A lysine lay beside a cluster of acidic side chains on the target, a response regulatory domain-containing protein. Next to this charged patch ran a helix rich in methionine. The binder was a 63-residue minibinder that met the site with two helices.

Target: MTATGLSGRSVFLVEDEVMIRMMVADMLEELGYRVAAEAGDINEAMRLAQSTEFDLAILDVNVNGKVISPVADVIMAKGCPFIFATGYGSSGLPEQYRDRPALQKPFQLDALSRTIEAALRGG

Starting binder: QRPEKEEQIATYLADYFQRLKKNGLNSRSRRRLARYFEEFLARFPDDPEALREMRDLYREFMQ

Backbone model:
């Protein structure tokens, strides 16, 4: 059976840098995922986390200098898996989410694919 | 300016161009490349070295 069971899943993407968000969304589509929503700031991310259906979220740890924890809390309460993207340098994962899957930015297509698959399987 | 974000963008772009070289151009990838070029110019208007590199890559694929 050659099923594409993980492809076609929908993803909520939070990343404050417009061009990075565009390129990551394109990587997700290249892998066969659908981007259900994108957010570039905490307030937008909070609204969309509450109002959008998705199978997985990819959350930048720091969004315009603000920690993503409130948005992660909402997604956790929905029972939806999520992974973090960590920038070069300063922010580690929020303490309550230190055991969550994480990608170090910038990442390659293969690393994105493996991390998503692991999160969907274990999550 | 945020030098970390600029370096991240450059690395994402380099990875994208390597995938383009491997997979070839099509109508979707041509539109993405044009959009990336436009966003890069808007984002880094005062970085002549980065602009030159981006223009060289754009010319390679849009020719």

All structures and binding changes here came from computer predictions of the interface, and none was measured. Each step mutated the best binder so far, the incumbent, and was compared with it.

The first step made T11->I and R19->H in the binder's first helix. T11 rested on the target's P106, while R19 touched L109 and formed a salt bridge with E30. The variant was predicted to bind far worse and was dropped. It could not be placed reliably on the target. Histidine is shorter than arginine and mostly neutral, so losing the bridge was one possible cause.

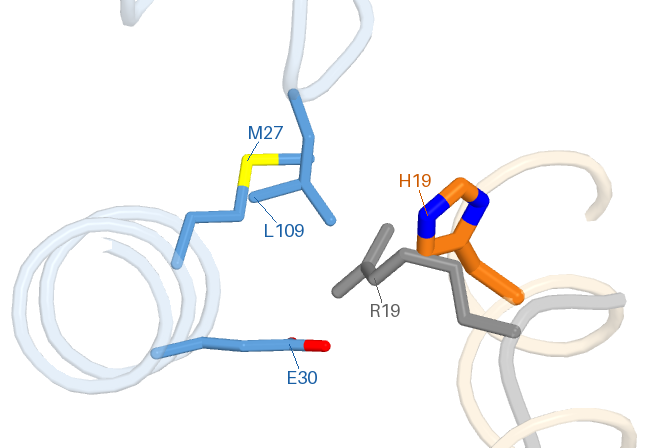
R19->H near the target's M27, E30 and L109, with the old side chain gray, the new one orange and target residues blue. In every panel, a dashed line is a polar contact in that particular model; the text follows the consensus of the predictions, so the two can differ.

Next came Y12->I and F40->W. The binder's Y12 spread across target residues I20, M23, V24, M27, P106 and F107, and F40 lay against M19. The predicted effect was strongly negative, so the starting design stayed. The binding geometry was again uncertain. Isoleucine may have been too small to cover that broad nonpolar surface, or tryptophan too bulky beside M19.

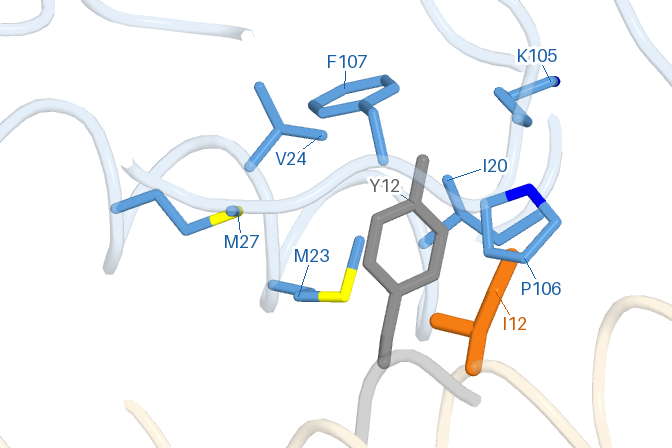
Y12->I with the target's I20, M23, V24, M27, P106 and F107.

Step three paired L13->S with E39->V. Leucine had contacted the target's M19 and M23, and glutamate M19 and M22. This design was expected to be a stronger binder and became the incumbent. Serine only grazed M23, but valine kept both of its methionine neighbours and added V18. Removing a charge from a greasy patch plausibly helped, although the two mutations were not tested apart.

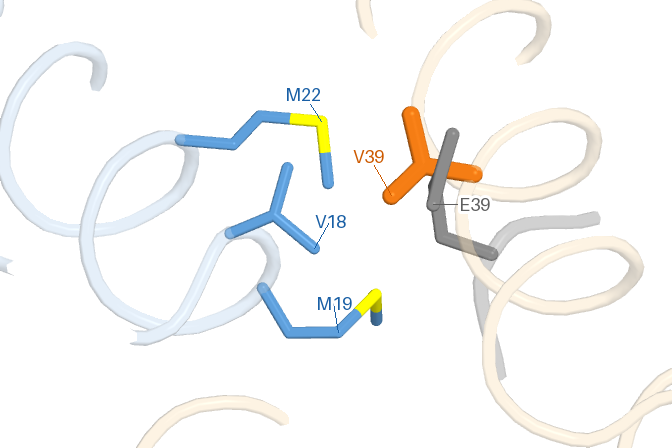
E39->V beside the target's V18, M19 and M22.

The fourth step combined I9->L, D15->H and R43->H. On the target, I9 touched E17, M19 and I20, D15 brushed Q108, and R43 bridged to E17 while leaning on M19. Binding was predicted to be worse, and none was kept. H15 gained a hydrogen bond to Q108, but L9 lost contact with E17, and H43 met only V18. The missing salt bridge may have outweighed the gain.

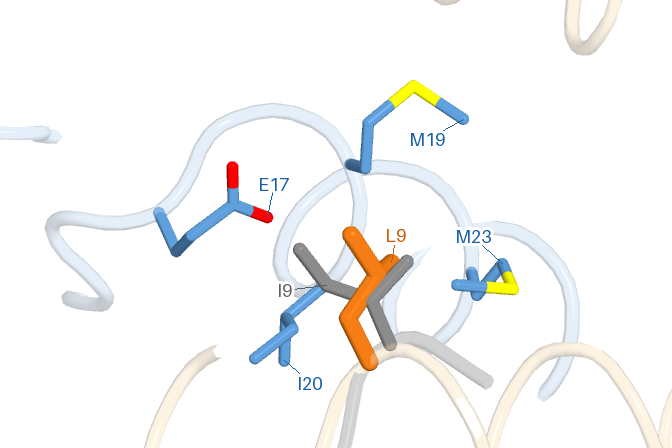
I9->L with the target's E17, M19, I20 and M23.

In step five, Q8->H accompanied Y12->E. Glutamine had lain against the target's I20 and K105, next to the tyrosine's broad footprint. The result was expected to be a much weaker binder and was discarded. H8 exchanged I20 for Y88. E12 hydrogen-bonded to the F107 backbone but gave up I20, V24 and M27. A carboxylate is costly to bury, and probably suited this nonpolar surface poorly.

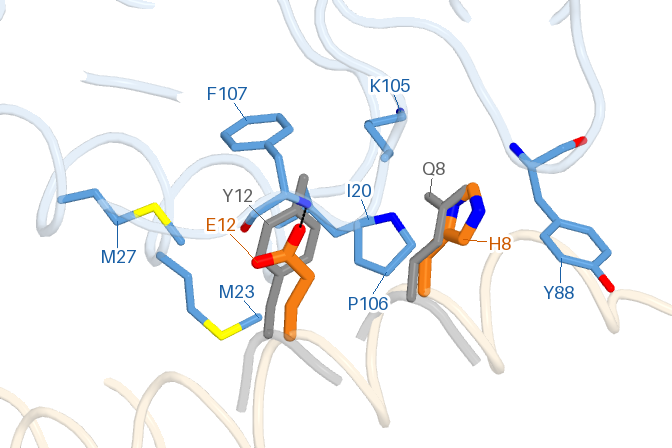
Y12->E and Q8->H among the target's I20, M23, M27, Y88, K105, P106 and F107.

Step six introduced E6->A, S13->V and S29->G. Of the old residues, only S13 had even a light contact, with the target's M23. The predicted effect was positive, and all three were carried forward. V13 now sat against M23, and the binder's Y36 regained a hydrogen bond to the target's D26. A compact nonpolar group likely suited the methionine, though A6 and G29 could have contributed from outside the interface.

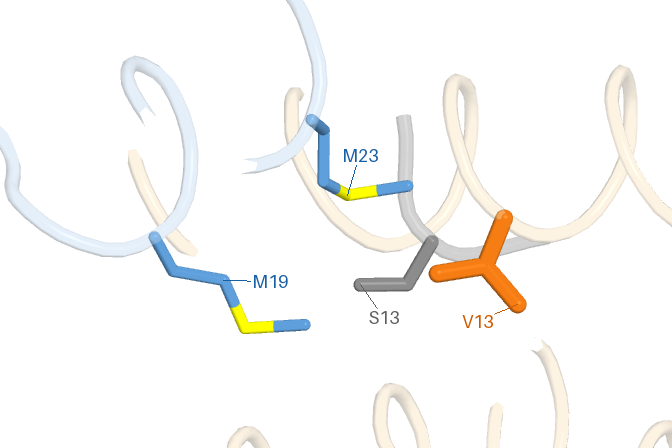
S13->V near the target's M19 and M23.

The seventh step brought I9->A and D15->Q. Isoleucine had touched the target's M19 and I20, and aspartate had just reached Q108. Predicted to bind better, this variant took over as incumbent. A9 kept only M19, while the longer, neutral Q15 settled against Q108. The binder's Y12 gained a hydrogen bond to the F107 backbone, and its F44 reached E17, although R32 lost its bridge to D26. The smaller residue at position 9 may have let the helix seat differently.

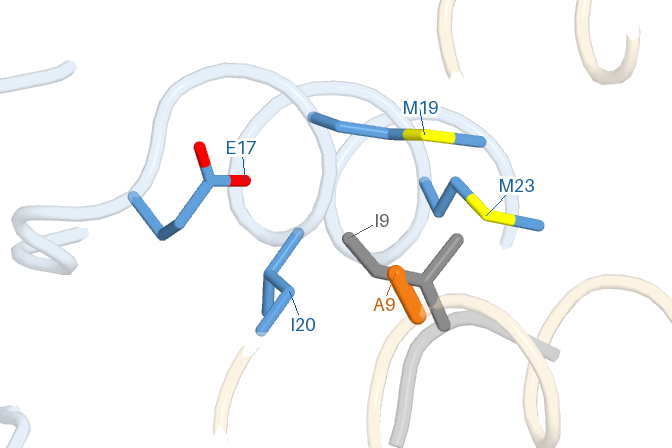
I9->A with the target's E17, M19, I20 and M23.

Step eight tried Y12->T with R43->A. Besides its new hydrogen bond, the tyrosine covered the target's I20, M23, M27, P106 and F107, while the arginine paired with E17 and touched V18. A far weaker binder was expected, and the incumbent stood. No dependable arrangement of the complex emerged. Both replacements were presumably too short to do the old residues' work.

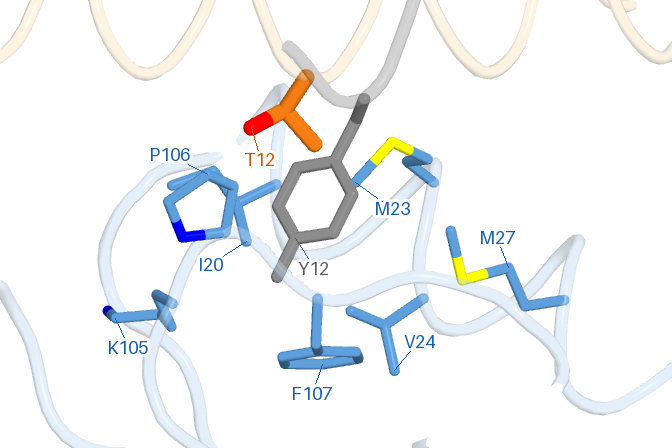
Y12->T with the target's I20, M23, M27, P106 and F107.

K5->R and R43->G made up step nine. The binder's K5 bridged to the acidic cluster of E15, D16 and D60, touched E17 and I20, and sat near the like charge of the target's K105. R43 held its bridge to E17. The predicted effect was negative, so both were rejected. R5 preserved the cluster's bridges but lost I20, and G43 had no lasting contact. The glycine, which also tends to destabilize helices, seemed the likelier cause.

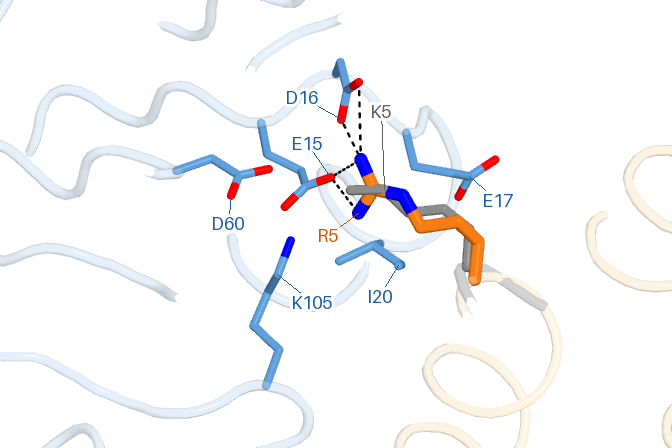
K5->R at the target's E15, D16, E17, I20, D60 and K105.

Step ten made R19->K and R32->E. The first arginine engaged the target's E30 and L109, and the second skimmed D26. This pair was predicted to bind much worse and was set aside. K19 kept the bridge to E30 but lost L109, while E32 put a negative charge near D26. Repulsion was a reasonable explanation, though lysine's poorer packing may also have counted.

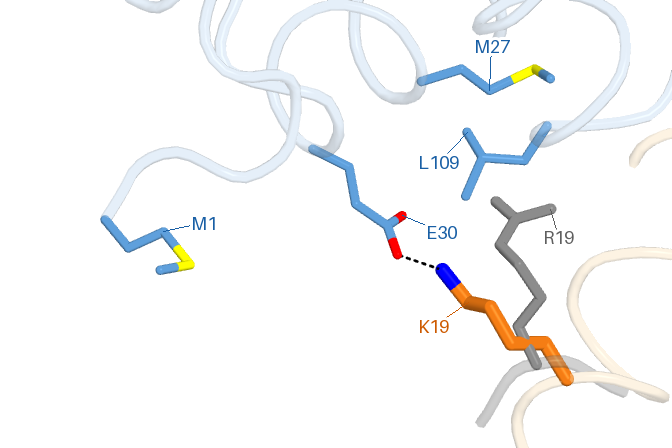
R19->K near the target's M27, E30 and L109.

The eleventh step joined R43->Q to F44->I, at the end of the binder's second helix and in the following loop. R43 met the target's E17 and V18, and F44 lay over E17 and M19. The predicted effect was large and negative, leaving the incumbent in place. Q43 retained only V18, and I44 made no steady contact. Losing both the charge and the ring probably loosened this end of the interface.

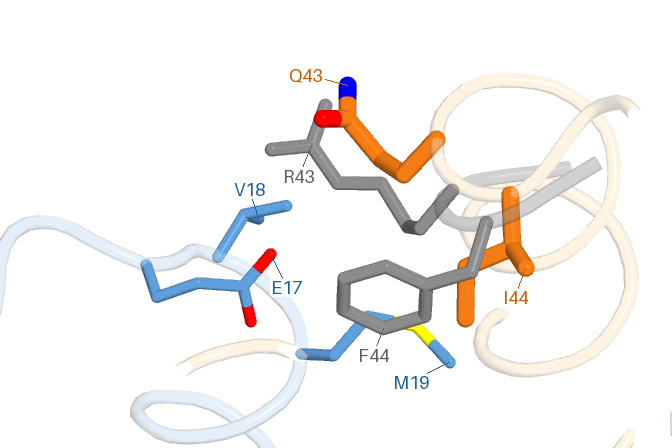
R43->Q and F44->I beside the target's E17, V18 and M19.

For step twelve the mutations were Q8->M and Y12->V. Q8 adjoined the target's I20 and K105, and Y12 spanned the surface from M23 to F107. The design was expected to be a far weaker binder and went no further. Its position on the target could not be established. Like isoleucine and threonine, valine lacked the tyrosine's reach, which may explain the result, though M8 could have shared the blame.

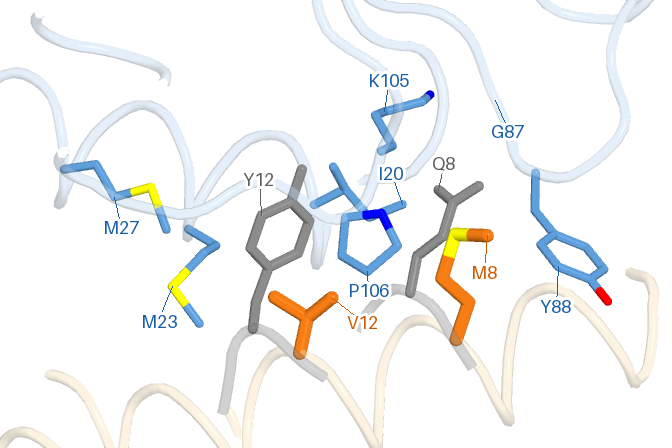
Y12->V and Q8->M with the target's I20, M23, M27, Y88, K105 and P106.

Step thirteen applied E4->L, A10->I and N23->A to binder residues that had no steady target contact. Predicted binding was essentially unchanged, and the incumbent was retained. L4 reached the target's Y88, the other two stayed clear, and the binder's F44 lost M19. An added nonpolar contact at the rim apparently did not guarantee a gain.

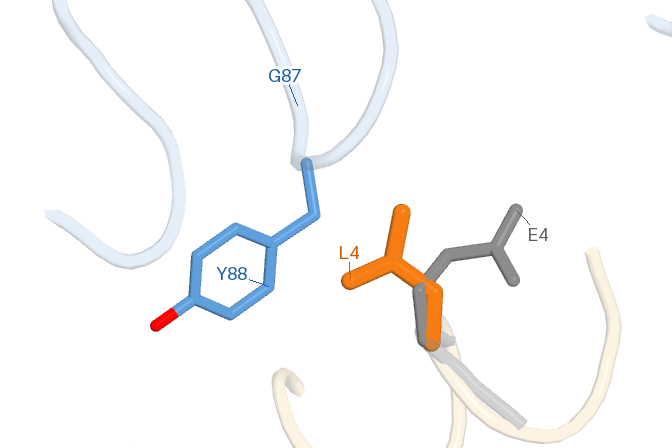
E4->L near the target's G87 and Y88.

In step fourteen, K5->F came with R35->V and R43->F. K5 faced the target's acidic cluster, R35 grazed M22, and R43 paired with E17. The variant was predicted to bind worse and was not adopted. F5 still touched E17 and I20, F43 touched V18, and V35 had no stable partner. The salt bridges from positions 5 and 43 were gone, suggesting that aromatic packing could not replace positive charge there.

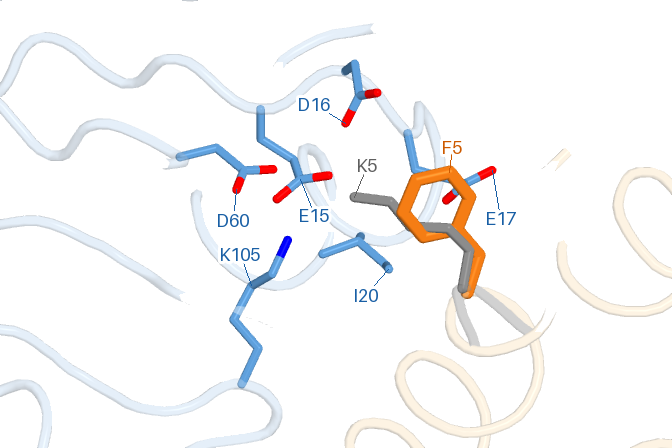
K5->F at the target's E15, D16, E17, I20, D60 and K105.

Step fifteen made Y12->M, V13->M and V39->M. Y12 had its wide contact and backbone hydrogen bond, V13 met the target's M23, and V39 met M19 and M22. A weaker binder was expected, so the incumbent remained. M12 kept I20, M23 and P106 but lost M27 and F107. The binder's M13 shifted to the target's M19, and M39 kept the valine's partners. A flexible nonpolar chain seemed to replace the ring only in part.

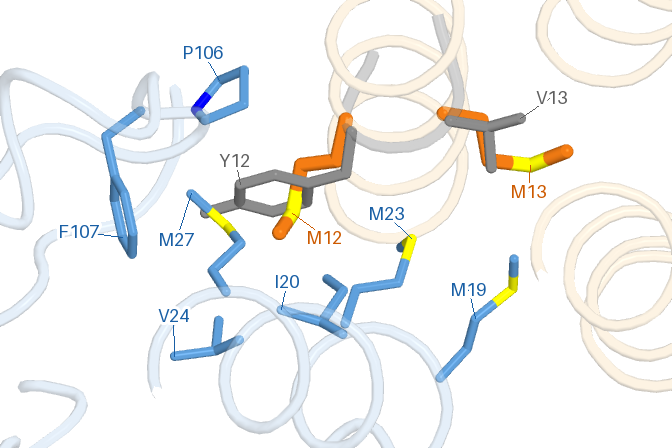
Y12->M and V13->M with the target's M19, I20, M23, M27, P106 and F107.

Step sixteen coupled Y12->Q with F40->M, replacing the rings that lay on the target's M23 and its surroundings and on M19, respectively. Binding was predicted to be far worse, and neither was kept. M40 still met M19, but Q12 lost M27, F107 and the backbone hydrogen bond, while the binder's Q8 left I20 and K105. Glutamine probably covered too little of the nonpolar surface.

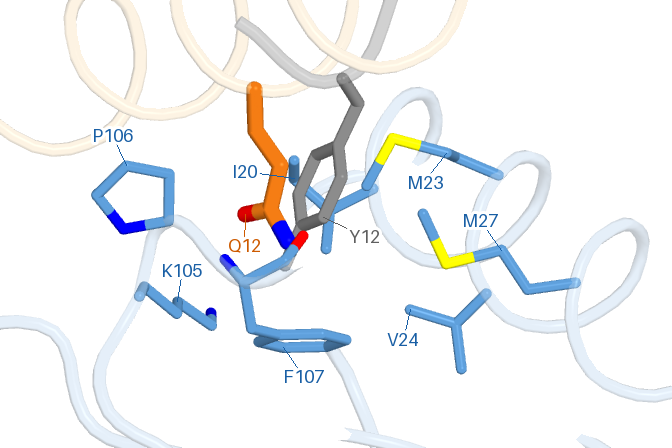
Y12->Q with the target's I20, M23, M27, P106 and F107.

The best design overall was the one from step seven. It differed from the start by E6->A, I9->A, L13->V, D15->Q, S29->G and E39->V, and was predicted to bind far better, with a confidently modelled interface.

Final binder: QRPEKAEQAATYVAQYFQRLKKNGLNSRGRRRLARYFEVFLARFPDDPEALREMRDLYREFMQ

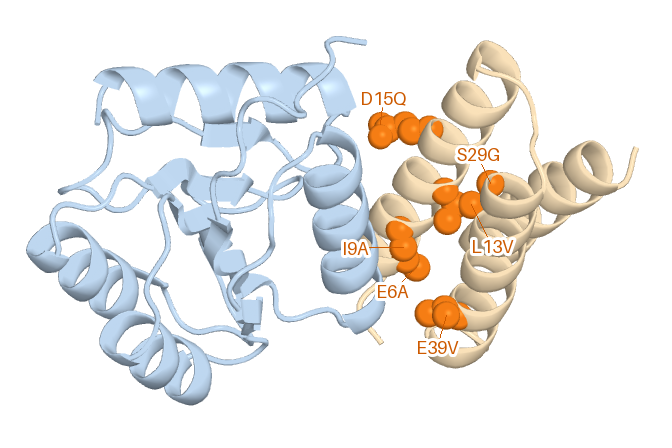
The final complex, with the target pale blue, the binder pale orange and the side chains that differ from the start as orange spheres.

Every step changed several residues, so the lessons about single positions remained inferences. The predictions favored tyrosine at binder position 12, covering the target's I20, M23, M27, P106 and F107 and hydrogen-bonding to the backbone. They also favored positive side chains facing the target's acids: K5 at E15, D16 and D60, R19 at E30, and R43 at E17. Along the target's methionine-rich helix, the favored design combined compact nonpolar A9, V13 and V39 with aromatic Y36, F40 and F44, and it placed neutral Q15 against the target's Q108. The changes to avoid, by these predictions, were a smaller or charged residue at position 12, loss of the positive charges, and an acid facing the target's D26.